# Side-chain swaps in a minibinder against a chytrid cytoplasmic protein

## The site

The site posed a problem of mixed chemistry. Exposed aromatic rings lay near lysines and arginines, on a surface assembled from strands, loops and a short stretch of helix. A binder had to cover the nonpolar groups without shutting charged ones away from water and leaving them unpaired.

The target was a cytoplasmic protein from Chytridiomycetes, possibly a single domain of it: MCDAAPHPSDATITVRLIRSFEFRTLKNLVLRHQDLTTVTGRALQQLVQTKIETEPGFKPYLGNAFDTLKIYMKPHGAKTQNLVINLDHDNDWIIQDDISLAEQGVEHETELSYFSRAAYNAFKAHPEMKWI

The starting design was a helical minibinder of 93 residues: GEEAFREIVREVIRILRQIAEADSAEEIARGAERLRKVKKEGEKDKKNRKRVKKLFFPPDDLMLYVDEAVEYGDEQDRQFIREQAEFFEEGLQ

Co-folded model of the target and the binder:
Amino acid sequence: MCDAAPHPSDATITVRLIRSFEFRTLKNLVLRHQDLTTVTGRALQQLVQTKIETEPGFKPYLGNAFDTLKIYMKPHGAKTQNLVINLDHDNDWIIQDDISLAEQGVEHETELSYFSRAAYNAFKAHPEMKWI
Amino acid sequence: GEEAFREIVREVIRILRQIAEADSAEEIARGAERLRKVKKEGEKDKKNRKRVKKLFFPPDDLMLYVDEAVEYGDEQDRQFIREQAEFFEEGLQ
């Protein structure tokens, strides 16, 4: 099913909700049937917030200060070795609020990370902190 | 001290792995009860109290995630629990 031709008006994307970089605490939220040409970064954040309030199994992710979306992996792009977040591409893969997802390079089967920018910056400064 | 804390971590890892491989909600719930007991006993040692609390608390209560596995128990919950056990084991190295 996943071929080279994108389906931006009816896409499936995955949002990786990252509660903790230090403890690698994350859960995936799959969003189907998204029109990437009209959904903006702001609209996606609102949809995700609504989903974690209503979907079973996401209670640990309520009340978090999620404020930043960033592409984690594109279906045909380079892969990161970091299992939690892509530490590269801060200049071009952070999703802007008022631009459609498609305009920002999101396509069918893209995975995005959703996290606290403050926590990300702290982690990036010390990316291999151990809990012990 | 340090060896006592490392034994607490090993017991937590063991229980998390049992939860991840459990075949029933009852087995997951028993694992959750065992984790609460380990937490309470570990917190009795003043020298390790803060470290035990950190193991079970930041980013928030580990038991919150375990309790979601008790209630819903889907494959993503099991995978999360499995990965937490591996992460804790990495920290023992």

All structures and binding effects described here were computed, and none was measured. In each trial, a script applied swaps to the best design so far, called the incumbent. Swaps always refer to binder residues.

## W131 and the edges of the site

Trial 1 combined L55F and D77A, and predicted binding deteriorated relative to the incumbent. The binder's L55 had rested against target W131, and its D77 had formed a salt bridge with target K27. Alanine cannot pair with a charge, and phenylalanine needs more room than leucine. Either could have mattered, but the variant had no reliable pose to examine.

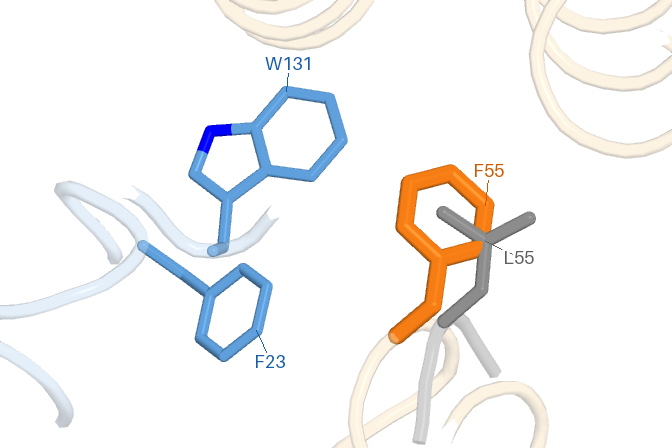
L55F beside target F23 and W131, with the old side chain gray, the new one orange and target residues blue, as in all close-ups. Each close-up shows one of several predicted models, with close polar atoms joined by dashes; the text counts only contacts that most of the models share.

Trial 2 gave the E68N, Y72R, F87L variant, which was predicted to bind far worse and was dropped. On helix 4, E68 had lain along target G57, K59 and P60, and Y72 had covered target P56 and G57. On helix 5, F87 had packed against target E22, F23, R24 and W131, with a backbone hydrogen bond to W131. No dependable complex emerged. Removing aromatic rings from both ends of the interface may have cost too much packing.

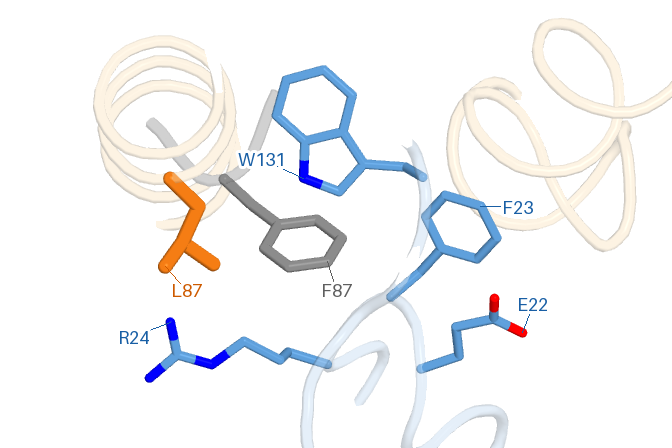
F87L with target E22, F23, R24 and W131.

With R51Y and P58W in trial 3, the modelled interaction stayed about as strong, and the incumbent remained. The binder's R51 had only grazed target I132, and tyrosine found no lasting contact. Tryptophan at loop position 58 kept the proline's contact with target F23 and also reached M129, K130 and W131. The binder's D60 and Y65 gained hydrogen bonds to target R19, but its F87 left target E22 and R24, and its E90 lost a salt bridge to R24. Gains and losses apparently cancelled.

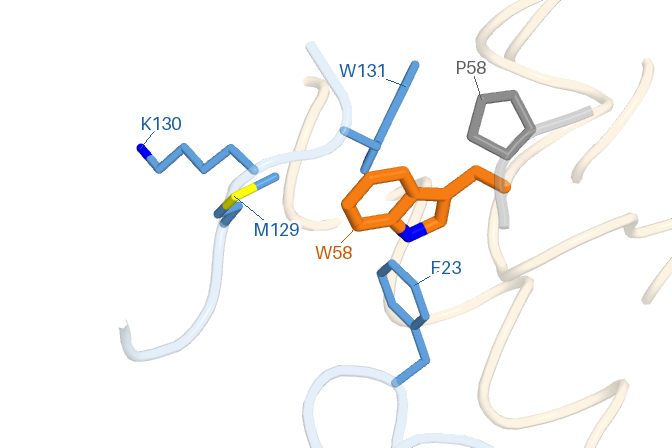
P58W with target F23, M129, K130 and W131, the old binder laid onto the new pose.

Trial 4 introduced F5G, F80K and F87Y, and computed binding fell below the incumbent's. The binder's F5 had packed against target W131 and I132, and its F80 against target T25. Glycine removed a side chain and tends to loosen helices, lysine put a charge in place of a nonpolar ring, and tyrosine added a hydroxyl near the target's tryptophan. With no trustworthy pose, their effects could not be separated.

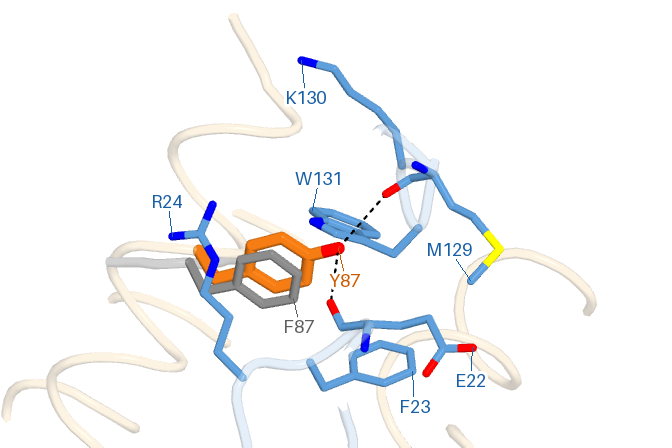
F87Y with target E22, F23, R24 and M129 to W131.

## The strand face and the surface around P60

In trial 5, the R51L, Q76Y, F80H variant was predicted to bind worse and was discarded. The binder's Q76 had packed against target K27 and N28 and hydrogen-bonded to the N28 backbone. An exposed strand edge suits a flexible amide, whose geometry tyrosine would struggle to copy. Histidine also offered target T25 a smaller, more polar ring, while position 51 had little contact to lose. The variant's placement was uncertain, so these explanations remained inferences.

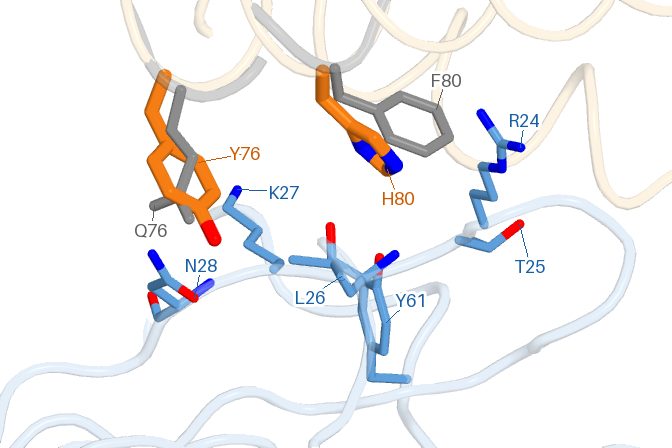
Q76Y and F80H with target R24 to N28 and Y61, the variant laid onto the earlier design's pose.

After Y65Q and E68Y in trial 6, the predicted interaction was essentially undisturbed, and neither swap was carried forward. The binder's Y65 had touched target T25, P60 and Y61, whereas glutamine kept only T25. Tyrosine at 68 held target P60 but gave up G57 and K59. Elsewhere, the binder's F57 met target F23, and its F87 left target E22. The ring at 65 therefore seemed dispensable, at least with another ring supplied at 68.

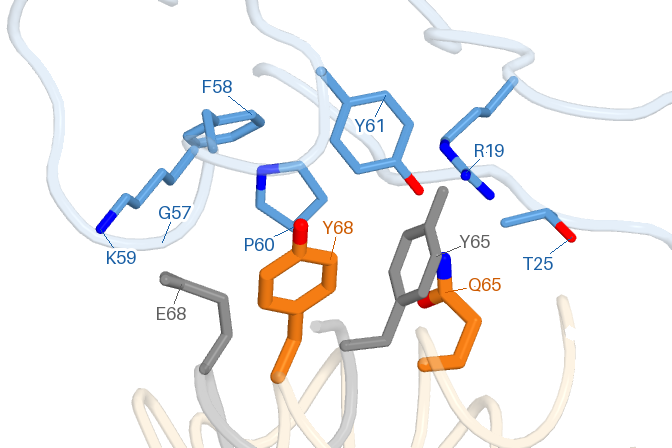
E68Y and Y65Q with target R19, T25 and G57 to Y61.

Trial 7 paired R51T with L55R, and predicted binding persisted about level with the incumbent, which stayed. Threonine at 51 made no steady contact. Arginine at 55 gave up the leucine's packing on target W131 and merely brushed I132. The binder's F57 now met W131 and may have compensated. Contacts from its P58, Y65 and Y72 to target F23, T25 and G57, respectively, also lapsed without evident cost.

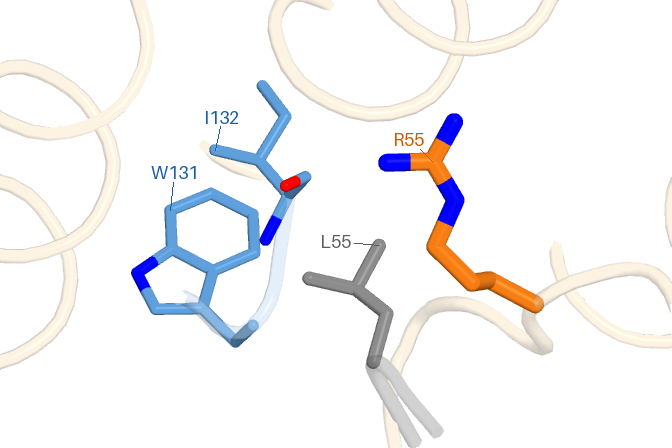
L55R with target W131 and I132, the old binder laid onto the new pose.

The L64F, Y65V, Q76D variant of trial 8 was predicted to bind far worse and was set aside, having no credible pose. The binder's L64 and Y65 had both packed against target P60, and the swaps enlarged one while shrinking the other. Aspartate at 76 was shorter than glutamine and lacked its hydrogen-bond donor, so it may have been unable to engage the target's N28 backbone.

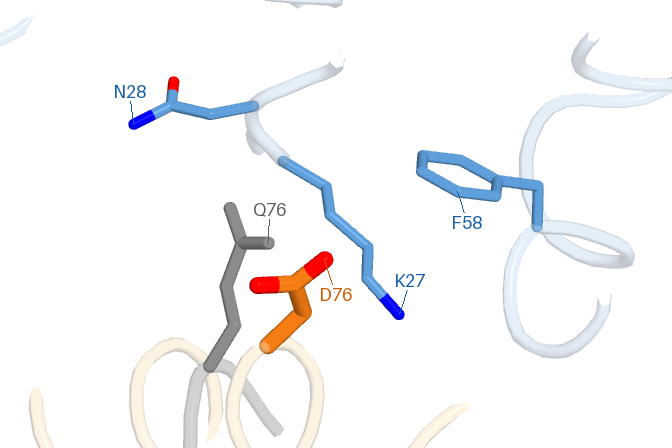
Q76D with target K27, N28 and F58, the variant laid onto the earlier design's pose.

With K54A, L64I and Y65E in trial 9, the modelled interaction was undermined and no clear pose was found. Alanine removed the salt bridge between the binder's K54, on helix 3, and target E22. Isoleucine changed the shape presented to target P60, and glutamate placed a charge where tyrosine had covered P60 and Y61. Since glutamine at 65 had been tolerated in trial 6, loss of the ring alone seemed an incomplete explanation.

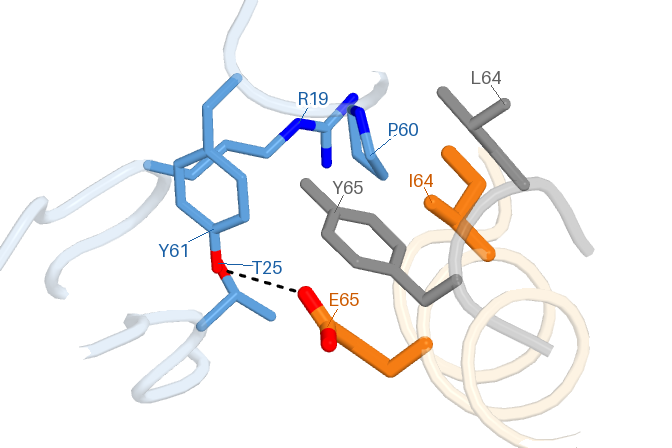
Y65E and L64I with target R19, T25, P60 and Y61.

## Polar contacts at R19, K27 and N28

Trial 10 brought together D60E, D77Q and G91V, and predicted binding deteriorated sharply against the incumbent. The binder's D60 had formed a salt bridge with target R19, and glutamate kept the charge but altered its reach. Glutamine at 77 removed the charge facing target K27. Valine added bulk where G91 had just skirted target W131 and I132. Weaker charge pairing and crowding were both plausible, with no reliable structure to decide between them.

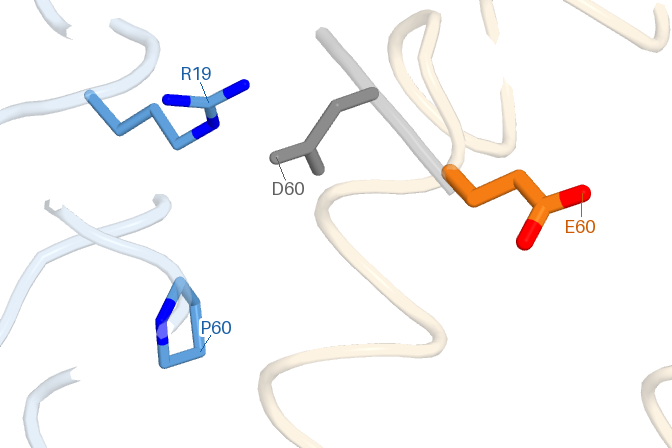
D60E with target R19 and P60.

Trial 11 produced the Q76M, F88Y variant, which was expected to bind worse and was not kept. Methionine resembles glutamine in length but could not replace its hydrogen bond to the target's N28 backbone. Tyrosine added a polar group where the binder's F88 had packed against target W131. The pose was unresolved, and either change could have been responsible.

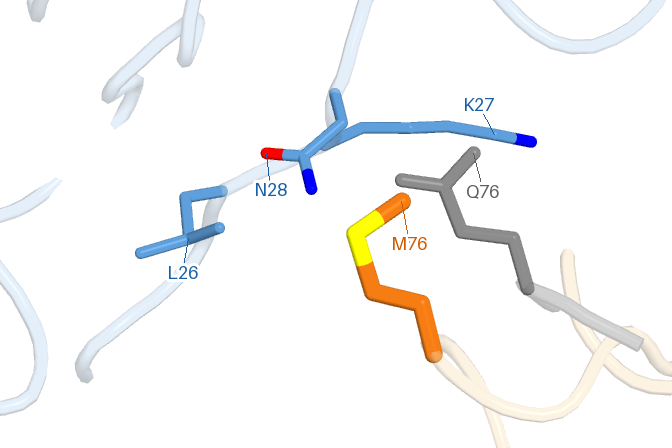
Q76M with target L26, K27 and N28.

Following E68Q, D77F and F88W in trial 12, the computed interaction was severely weakened and had no dependable geometry. The first two swaps removed negative charge near target K59 and K27, and the third enlarged the ring facing target W131. Every variant lacking D77 had so far fared poorly, which suggested that its salt bridge mattered, although other swaps always accompanied the loss.

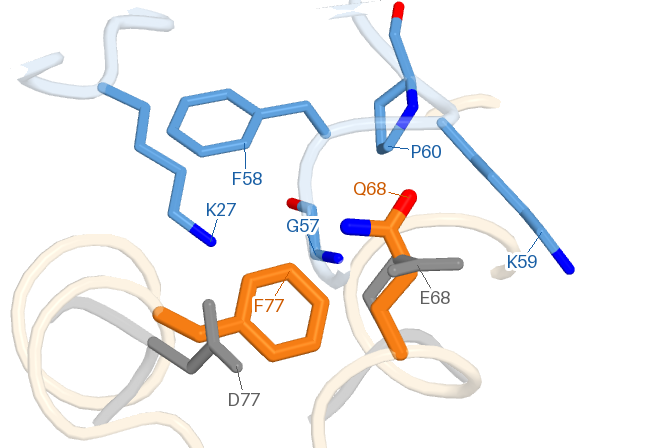
E68Q and D77F with target K27 and G57 to P60, the variant laid onto the earlier design's pose.

## F23 and the two ends of helix 5

Trial 13 combined F57L and F87Y, and predicted binding improved, making this variant the incumbent. The binder's F57 had lacked a steady contact, whereas leucine at this loop position packed against target F23. Tyrosine at 87 kept target R24 and W131 but released E22, F23 and the backbone bond to W131. The binder's D61 reached target T25 as its F80 withdrew, and its Y65 traded packing on target P60 and Y61 for hydrogen bonds to Y61 and the L26 backbone.

Leucine may have fitted the F23 ring better, although neither swap was tested alone. F87Y had also appeared in trial 4, so that setback more likely involved F5G or F80K.

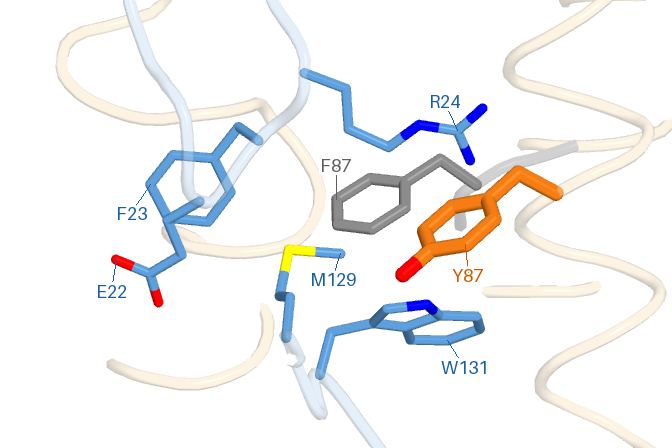
F87Y with target E22, F23, R24, M129 and W131.

In trial 14, the E43L, Q76D variant was predicted to bind far worse and was rejected, with no reliable pose. The binder's E43, on helix 2, had made no steady target contact, while its Q76 had still held the target's N28 backbone. This second large loss with Q76D pointed toward the missing amide, though an effect of E43L on the binder's fold could not be excluded.

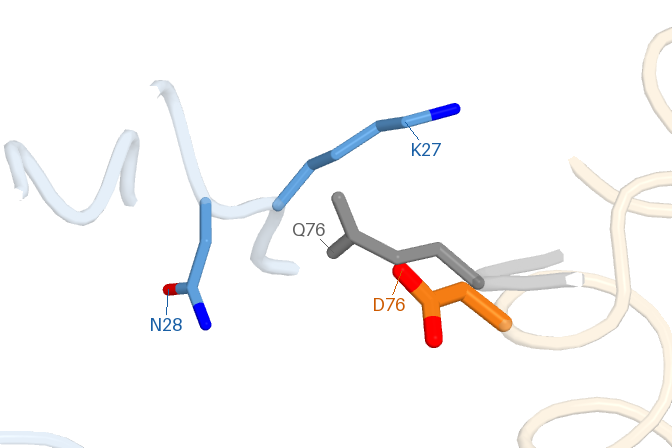
Q76D with target K27 and N28.

With K54R, Y65V and F88I in trial 15, the modelled interaction was greatly reinforced, and the variant became the incumbent. The binder's K54 by then packed against target F23, and arginine reached both F23 and W131. Its flat, charged guanidinium group is well suited to aromatic neighbours. Isoleucine at 88 kept the contact with W131 using less bulk. Valine at 65 lost the tyrosine's hydrogen bonds and only brushed target T25, which gained a hydrogen bond from the binder's D61.

The swaps shared the credit. Y65V had also been part of trial 8, so its presence there did not by itself explain that loss.

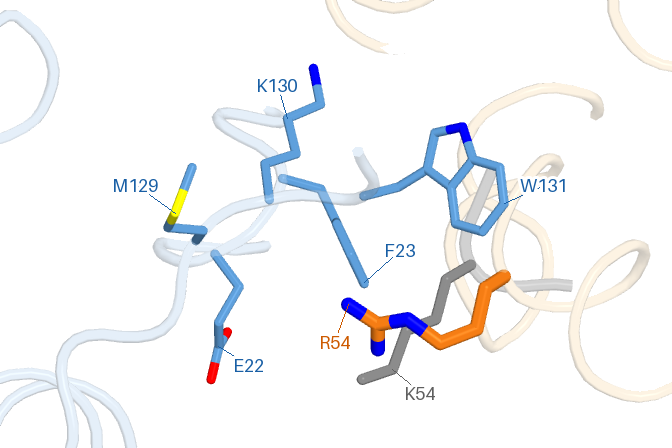
K54R with target E22, F23, M129, K130 and W131.

## P60 and the target's C-terminal tail

Trial 16 introduced L64F and F80L, and predicted binding dropped far below the incumbent's. Leucine at 64 had touched only target P60, whereas phenylalanine also reached R19, T25 and Y61. The binder's F80 was back on target T25 in the incumbent, and leucine kept that contact, but its R54 lost target F23. The contacts did not readily explain so large a decline. The ring at 64, present in trial 8 too, may have crowded the interface.

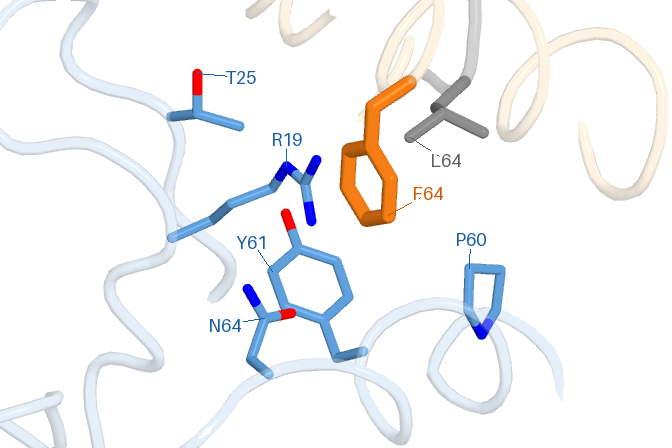
L64F with target R19, T25, P60, Y61 and N64.

The D77Q, Y87D variant of trial 17 was predicted to bind far worse and was dropped. In the incumbent, the binder's Y87 packed against target W131 and hydrogen-bonded to the K130 backbone. Aspartate offered neither the ring nor its reach, and glutamine at 77 again removed the charge paired with target K27. Weakening both ends of helix 5 may explain why no convincing pose remained.

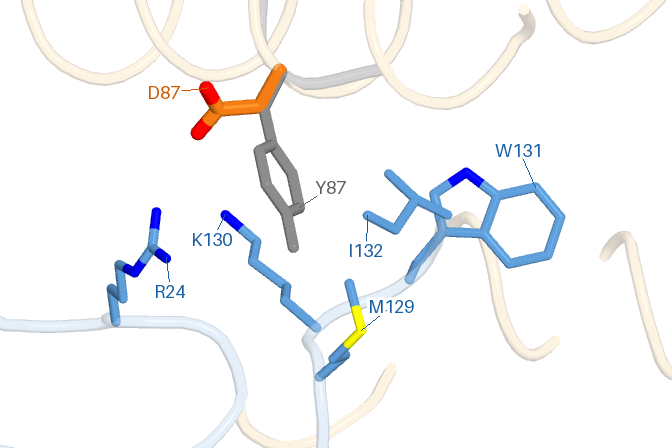
Y87D with target R24 and M129 to I132, the variant laid onto the earlier design's pose.

Under L55T and Q76A in trial 18, the predicted interaction was undermined, and the incumbent stood. Threonine at 55 touched target I132 instead of W131. Alanine at 76 lost target N28 and scarcely reached K27. The pose shifted, and the binder's R54, L57 and P58 all left target F23. Its P59 and Q84 picked up F23, and its E68 met target K59, but these contacts apparently did not compensate.

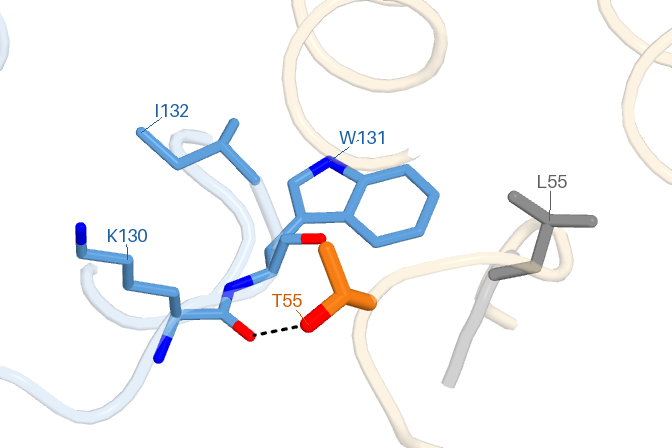
L55T with target K130, W131 and I132, the old binder laid onto the new pose.

## The complete interface

The best design overall came from trial 15 and carried K54R, F57L, Y65V, F87Y and F88I. It was predicted to bind far better than the starting design, with a confidently modelled interface.

Its sequence was: GEEAFREIVREVIRILRQIAEADSAEEIARGAERLRKVKKEGEKDKKNRKRVKRLFLPPDDLMLVVDEAVEYGDEQDRQFIREQAEYIEEGLQ

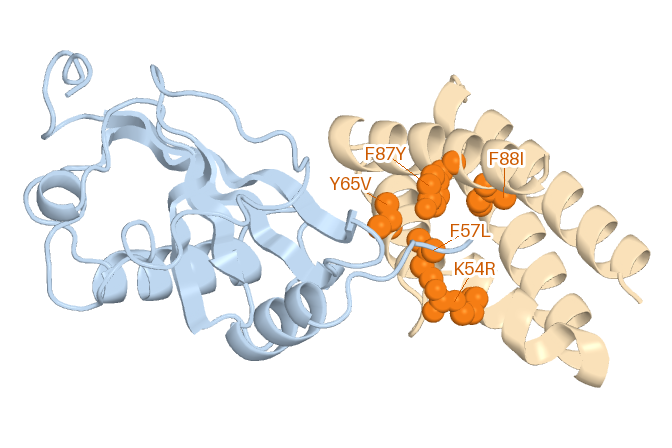
The final complex, with the target pale blue, the binder pale orange and side chains that differ from the start as orange spheres.

## What the target wants from a binder

The predictions favored close packing around target F23 and W131. The binder's R54 spanned both rings, its L57 and P58 covered F23, and its L55, Y87 and I88 met W131. Aliphatic side chains served well at 57 and 88, and tyrosine at 87 added a backbone hydrogen bond. Variants with larger rings at 88, or without a ring at 87, fared worse.

Along the target's strands, the predictions favored glutamine at binder position 76 for the N28 backbone, and acidic residues facing the positive charges: binder D74 and D77 at target K27, and binder D61 at target R19. Every variant that replaced Q76, D77 or the F80 lying on target T25 was predicted to bind worse. The binder's L64, E68 and Y72 covered the target's P56, G57 and P60, while a small valine sufficed at 65.

The changes to avoid were removing the amide at 76 or the charge at 77, and adding bulk at 64, where more contact accompanied weaker predicted binding. Because swaps always came in groups, these preferences remained inferences about individual positions.